# Minibinder mutations against a CENP-V/GFA domain-containing protein

Target, a CENP-V/GFA domain-containing protein from Herpotrichiellaceae: MSDDVINSPTSPTVKPKSKSYEGSCHCGRVRFTMKLSPPVEDGPVTSCNCSICAINGYLMVYPLESNITWLSGFDELTTYTFGKEKIAHSFCSTCGTSIGGKSTDPNFFADNRALNVRTLKGVDVDALRLRKVDGRNAEIKLPSDAPRKLSR

Starting design, a 93-residue minibinder with four helices: QSLFEQIKDIAELLQLLVQKNFIRYPQYQLIKKSIEKGKQDAEFYERVKETLEEFLKDFKAEAKKQGEGGISKYEKDLAKEARRILRKIKRLQ

The predicted pose of the binder on its target:
Amino acid sequence: MSDDVINSPTSPTVKPKSKSYEGSCHCGRVRFTMKLSPPVEDGPVTSCNCSICAINGYLMVYPLESNITWLSGFDELTTYTFGKEKIAHSFCSTCGTSIGGKSTDPNFFADNRALNVRTLKGVDVDALRLRKVDGRNAEIKLPSDAPRKLSR
Amino acid sequence: QSLFEQIKDIAELLQLLVQKNFIRYPQYQLIKKSIEKGKQDAEFYERVKETLEEFLKDFKAEAKKQGEGGISKYEKDLAKEARRILRKIKRLQ
């Protein structure tokens, strides 16, 4: 029997390990910091094959919005949505650098923002492990595809 | 461990997992909404169990593919926490 239960009030959990990054577009107009847990280098980053991710070459992580500080240029981002897609994709209005994506539905994925790892200073993208995600063929069904109810 | 602390452990682990897409957003969102509504019934625990089991299945497959030296210590610690939470959930059932 694990001592975790016996040693309450709380047994040690995984202590959050985080790392802070500076990021920017190419021209420097859009600047931000991001704190991510787990760090970008710990485990894979997402490589999605959906049309917009493939065209822009995105490599994605999904920090909490509250862990992103926009130093400049946030209000000047160009946003783009298409079809019935609920994600607004953001680009620097001057140099076109793809910054990331954000849900347009405040009740759906609102706490996080997808950020393009390629915008982060000091990250060697060639050393990163990638998790390939089949966004092209992803279910178009909304969260109602959650696991079915099970008795017990 | 109190019910409050158990729910906090679940929420904290899932928040870490979703930031690196170790779990799917739709599953995470449903669990998060249940926590916000205070609705932690049997259905809630079954969703958490399924979500963590899926993560662990993917973790084991990736560890086999990469070799254990190719998986970070932090990833291993997340898997350990997932197993700890699963054991506690199974005791409640």

The site consists mostly of target loops. Binder helix 1 lies along target S37–P44 and V61–L64, and the binder loop that follows reaches the strand residues T46 and R131. Helix 2 faces target N107–N112, helices 3 and 4 meet target R129, and helix 4 also covers target T13, V14 and K17.

All structures and binding outcomes described here are computed, and none has been measured. Each candidate adds mutations to the working design, the best sequence up to that point, and is compared with it. Mutations always refer to the binder.

## Helix 1 and the central target loops

The interface predicted for K20Q/Q29R is far worse than that of the working design. Binder K20, in helix 1, normally hydrogen-bonds to the backbone of target P39, V40, D42, G43 and P44, while Q29, in helix 2, bonds to the backbone of target N107. The candidate has no reliable placement. Neutral glutamine is probably a poor substitute for a lysine ammonium group among backbone carbonyls, although Q29R may also contribute.

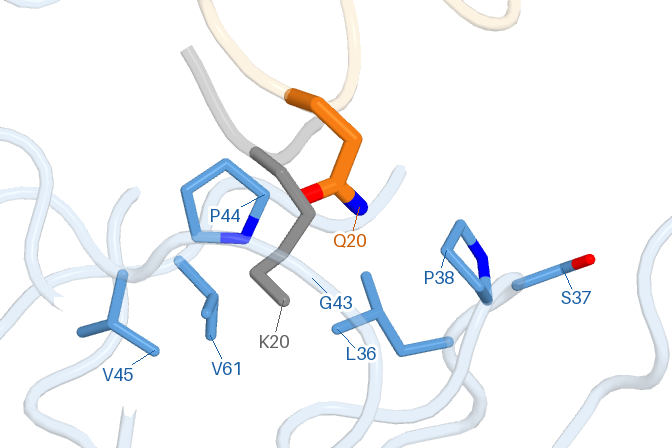
K20Q near target P38, G43 and P44, with the old side chain in gray, the new one in orange and target residues in blue. Dashes in these pictures mark polar contacts in a single prediction; the text follows the consensus of the predictions, so the two can differ.

D9E/Q15K is worth a look because it is predicted to impair binding severely. Both positions lie in helix 1, where D9 has no consistent target partner and Q15 rests against target L64. No dependable binding mode emerges. A charge beside that leucine may be unfavorable, but the two mutations cannot be separated.

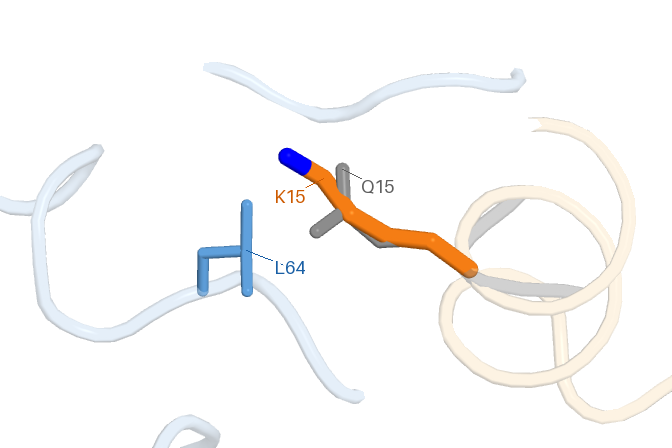
Q15K beside target L64, with the variant laid onto the earlier design's pose.

The binder bearing V18L/E46D is expected to stick about as well as the working design. In helix 1, V18 only grazes target Y62 and N112, whereas the longer leucine reaches target F109. In helix 3, D46 gives up a faint contact with target L150. The binder shifts, gaining hydrogen bonds to target F109 and N112 but losing some helix 4 contact with target T13 and V14. These changes may cancel, and the starting sequence is kept.

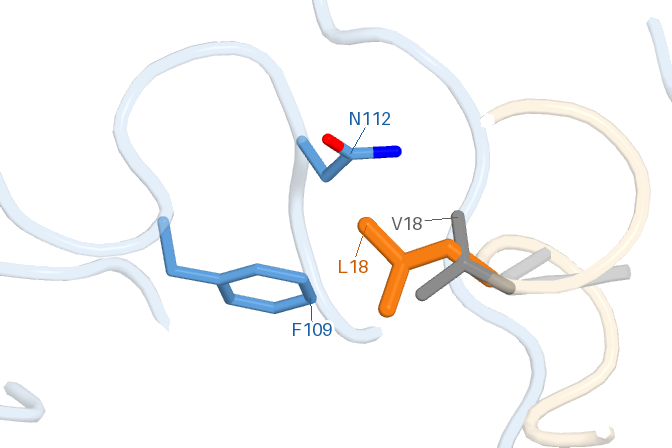
V18L with target F109 and N112.

Think of I10L/L16V as a predicted upgrade to binding. Position 10 of helix 1 makes no lasting target contact with either side chain. Further along, L16 touches target S37, while V16 touches both S37 and P38. Binder Q19 also gains contact with target S37, and K20 with target V45. The compact valine may let the helix sit closer, though an internal effect of I10L is possible. Both mutations enter the working design.

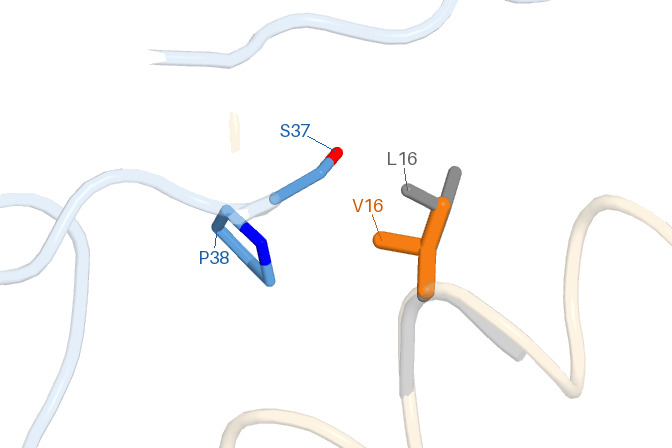
L16V with target S37 and P38.

## The loop facing target R129

For Y28S/I71W, the modelled interface is far worse than the working design's. Position 28, in helix 2, has no regular target partner before or after. I71, in the loop before helix 4, brushes target R129, and tryptophan loses even that. The binder moves, parting its Q15 from target L64, V16 from target P38 and Q19 from target S37. The effect is probably indirect, perhaps through the binder's own packing.

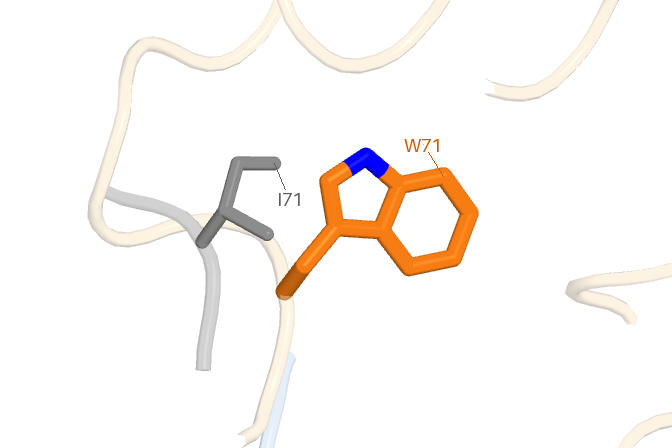
I71W, with the old binder laid onto the new pose and no target residue close enough to draw.

E54M/I71T merits attention because it sharply weakens predicted binding. Position 54, in helix 3, stays clear of the target, and T71 skims target R129 much as isoleucine does. The pose nevertheless shifts, costing binder Q19 its hold on target S37 and K20 its contact with target V45. Contacts at the mutated positions do not explain the loss.

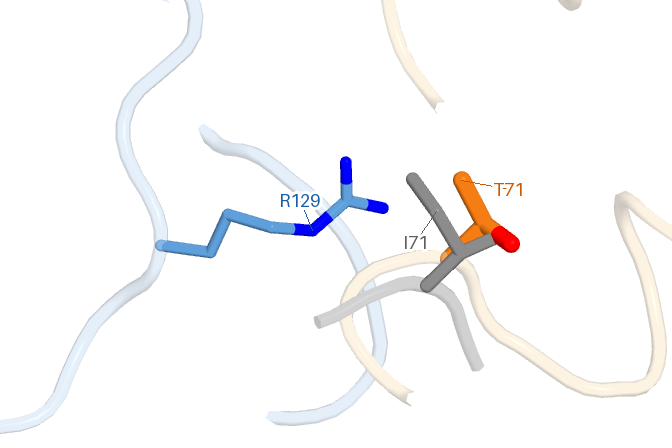
I71T near target R129, with the old binder laid onto the new pose.

## The central contacts and the flanking helices

With Q19F/Q29S, the binder is predicted to stick far worse than the working design. Binder Q19, in helix 1, lies against target S37, Y62 and P63, hydrogen-bonds to the S37 backbone and pairs its own backbone with that of Y62. Binder Q29 now only skirts target N107–F109. The candidate finds no convincing pose. Phenylalanine cannot form side-chain hydrogen bonds and may crowd this spot, making it the likelier cause.

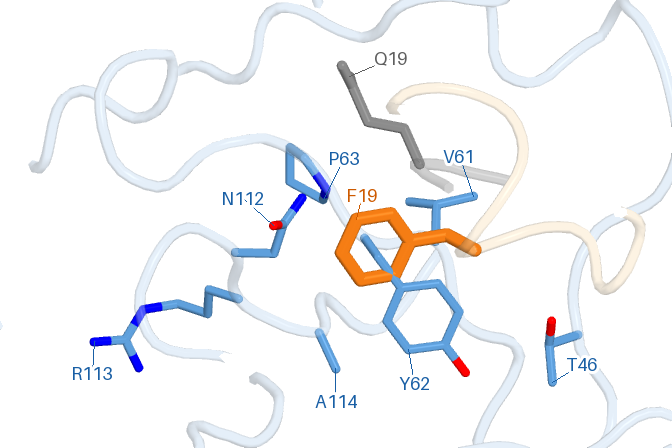
Q19F near target V61, Y62 and P63, with the variant laid onto the earlier design's pose.

Q29I/D77A amounts to a large downgrade in computed binding. Binder I29 remains marginal beside target N107 and F108. In helix 4, D77 leans on target V14, which the shorter alanine scarcely reaches. Binder V16 and Q19 also lose target S37, despite new contacts with target L36 and P16. Trimming position 77 may remove support from the interface edge, but its effect is not isolated.

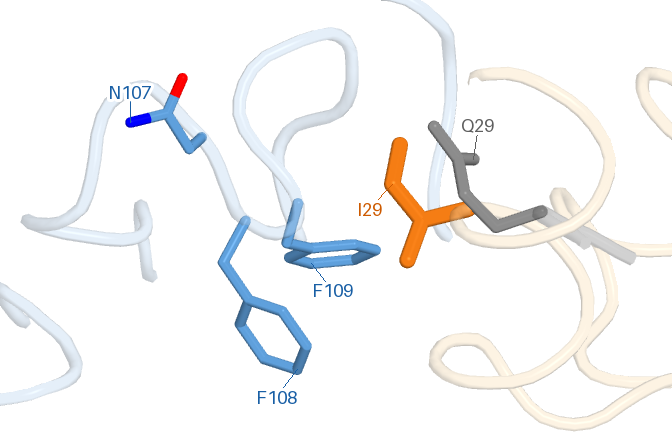
Q29I with target N107, F108 and F109.

The interface of D9S/V16W is predicted to be worse than that of the working design. Binder S9 loses the aspartate's slight contact with target T13. W16 keeps target S37 but exchanges P38 for target K15 and P16. The binder shifts, and its K20 loses the hydrogen bond to target G43. The large indole may gain outer contacts at the expense of the central fit.

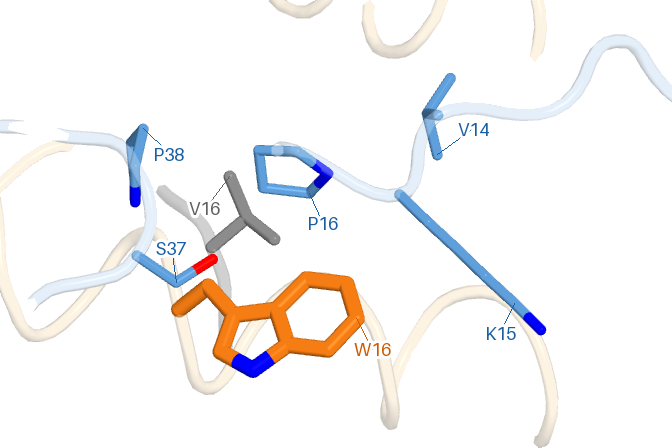
V16W with target K15, P16, S37 and P38.

N21Q/D77H is worth examining because it greatly impairs modelled binding. Binder N21, in the loop after helix 1, hydrogen-bonds to target T46, rests on target Y62 and bonds through its backbone to target R131. Glutamine keeps only the backbone bond, while H77 preserves the contact with target V14. The binder moves, and its Q19 loses the backbone pairing with target Y62. One extra methylene at position 21 plausibly puts the amide out of register.

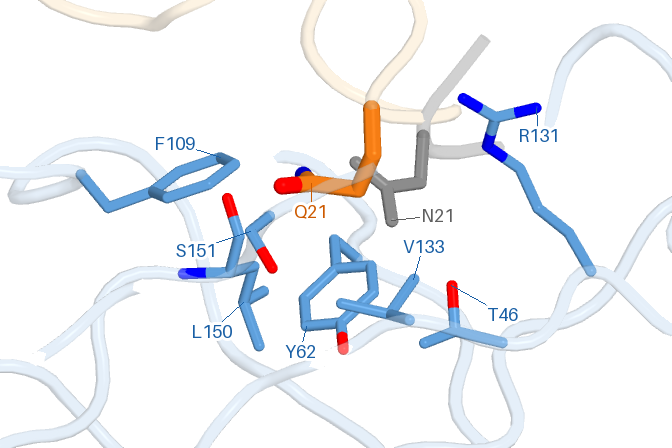
N21Q with target T46, Y62 and R131.

The binder carrying V16I/K20Q is expected to hold the target far less well than the working design. It adopts a different pose, in which I16 leaves target S37 and P38 and merely grazes target P9. Q20 retains contact with target P38 but none of the lysine's hydrogen bonds. K20Q also appears in an earlier poor candidate with a different partner, which points toward the missing lysine.

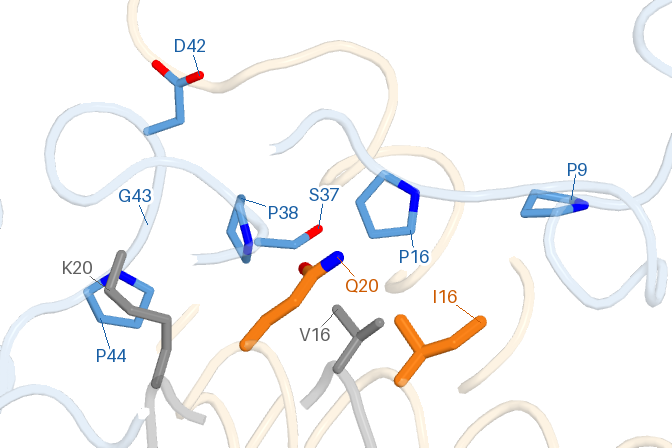
K20Q and V16I with target P9, S37, P38 and D42–P44.

Consider D9Y/E81N a large predicted downgrade to binding. Binder Y9 extends onto target P12 and T13, where aspartate hardly reaches. In helix 4, E81 lies across target T13 and V14, but N81 keeps only a trace of the T13 contact. The pose shifts, breaking the hydrogen bonds from binder Q19 to target S37 and from K20 to target G43. The added aromatic contact apparently does not offset these losses.

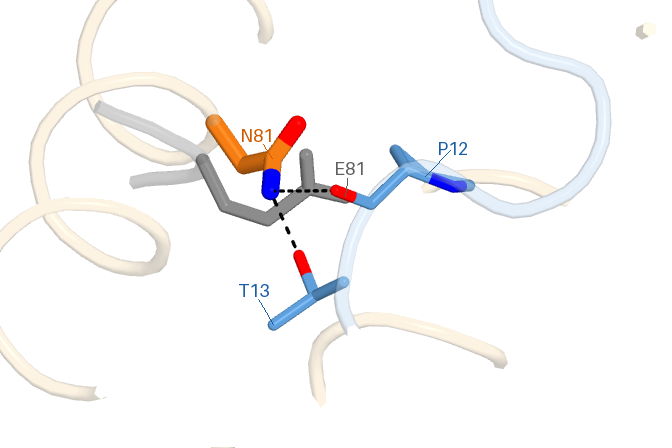
E81N near target P12 and T13, with the old binder laid onto the new pose.

## The connecting loops and the outer contacts

The computed interface for F22K/D58N is far worse than the working design's. Binder F22, in the loop after helix 1, sits against target P44 and R131, while D58, in helix 3, has no persistent partner. The candidate cannot be placed with confidence. Lysine replaces a nonpolar ring with a positive charge near an arginine, and D58N removes a negative charge, so both may disfavor this patch.

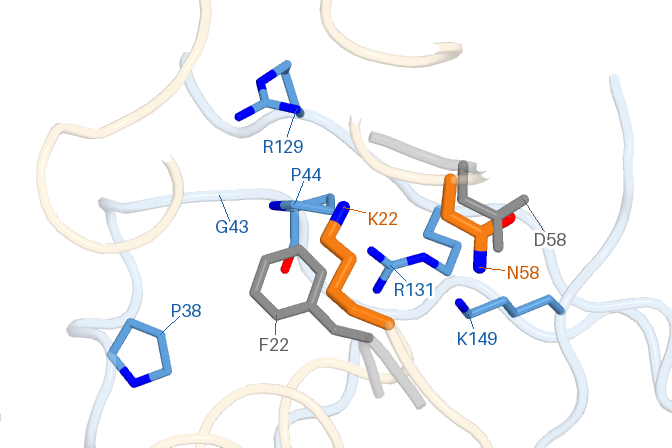
F22K and D58N near target P44, R129 and R131, with the variant laid onto the earlier design's pose.

Q29P/D58Y deserves a look because it lowers predicted binding. Both mutations add contacts: binder P29 settles against target F109, and the previously unengaged position 58 now hydrogen-bonds to target R129 and touches R131. However, the binder shifts, and its Q19 and K20 lose their bonds to target S37 and G43, respectively. Proline may distort helix 2, or tyrosine may displace the binder.

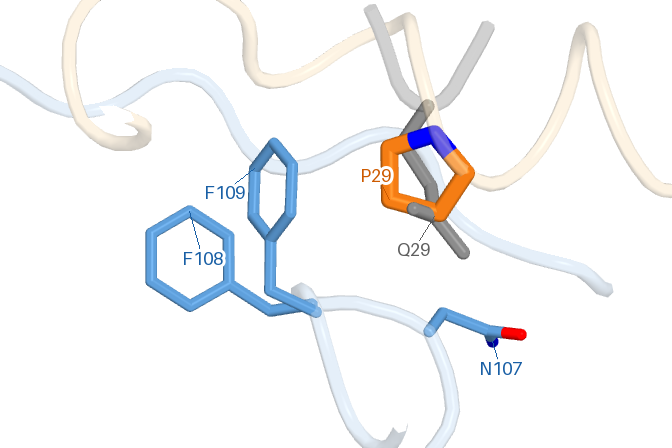
Q29P with target N107, F108 and F109.

A binder with Y28W/E81D is modelled as sticking far worse than the working design. Like the tyrosine, binder W28 has no stable target contact. D81 keeps the charge of glutamate but loses target V14 and only brushes target P12 and T13. The pose moves, and binder Q19 again releases target S37. Together with E81N, this suggests that reach matters at position 81, although each is paired with another mutation.

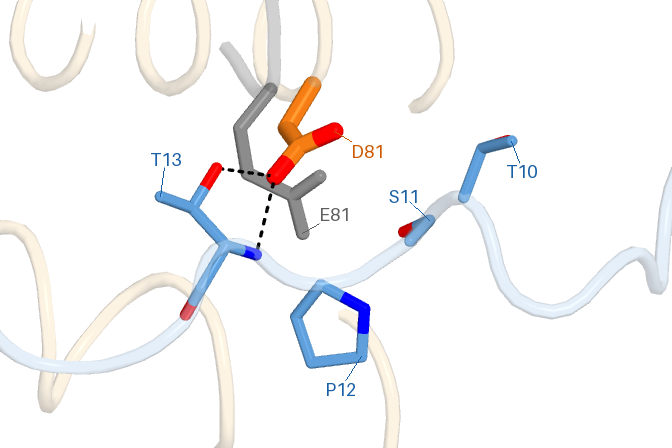
E81D near target P12 and T13, with the old binder laid onto the new pose.

Think of K20N/G70V as a steep downgrade in predicted binding. Binder K20 normally fills the target P38–V45 loop with hydrogen bonds, and G70, in the loop before helix 4, bonds through its backbone to target R129. No trustworthy pose remains. Asparagine is short and neutral, so it probably cannot stand in for lysine, though this pair alone does not exclude an effect of G70V.

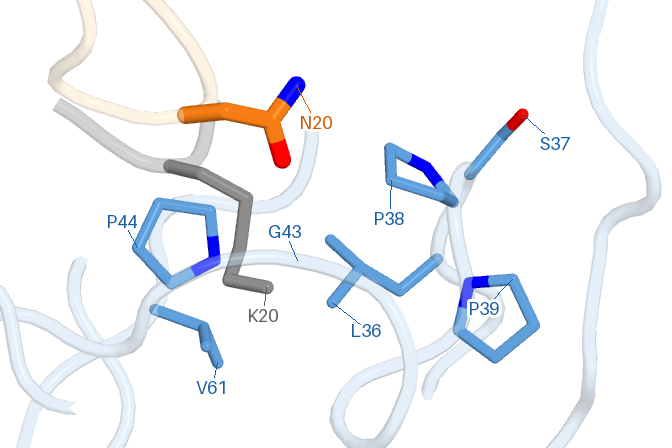
K20N with target P38, P39, G43 and P44.

The interface predicted for F22M/G70V is better than that of the working design. Binder M22 keeps the contact with target P44 but leaves R131, and V70 trades the backbone bond to target R129 for a glancing touch. Binder K20 gains target V40 while losing target V45 and its backbone bond to R131. Flexible, nonpolar methionine may ease the fit, but the contacts do not clearly explain the gain. Both mutations are kept. Because G70V is tolerated here, K20N is the likelier cause of the preceding loss.

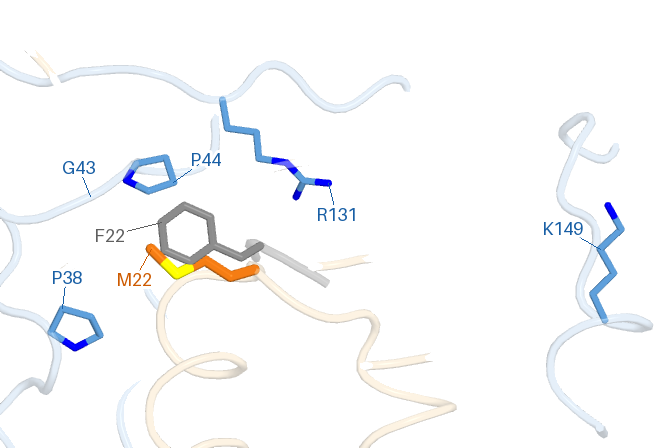
F22M with target P38, G43, P44 and R131.

## The interface as a whole

The best design overall carries I10L/L16V/F22M/G70V. It is predicted to bind far better than the starting design, with a confidently modelled interface.

Final design: QSLFEQIKDLAELLQVLVQKNMIRYPQYQLIKKSIEKGKQDAEFYERVKETLEEFLKDFKAEAKKQGEGVISKYEKDLAKEARRILRKIKRLQ

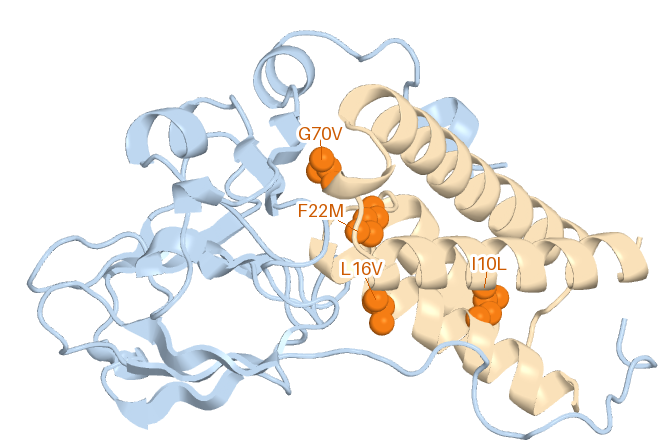
The final complex, with the target in pale blue, the binder in pale orange and side chains that differ from the start as orange spheres.

The predictions favor an interface centered on binder positions 19–22. Position 20 calls for lysine, whose long, charged side chain bonds to the backbone of the target P39–P44 loop. Glutamine suits position 19, against target S37, Y62 and P63, and the shorter asparagine suits position 21, beside target Y62. A nonpolar residue such as methionine is favored at 22, over target P44, and a compact valine at 16, against target S37 and P38. These preferences are inferred from paired mutations.

Around this center, the predictions favor keeping binder Q15 on target L64, Q29 by target N107, and D77 and the long E81 along target V14. Binder Y25 covers target F108 and F109, and Y74 lies against target V14, P16, K17 and P38. Salt bridges join binder K32 to target D111, and binder E62 and E75 to target R129. These aromatic residues and salt bridges are supported by the modelled structure but untested by mutation.

The predictions argue against neutral amides at 20, large aromatics at 16 or 19, a positive charge at 22 and shorter side chains at 81. They also discourage extra peripheral contacts that come at the cost of the hydrogen bonds made by binder Q19 and K20.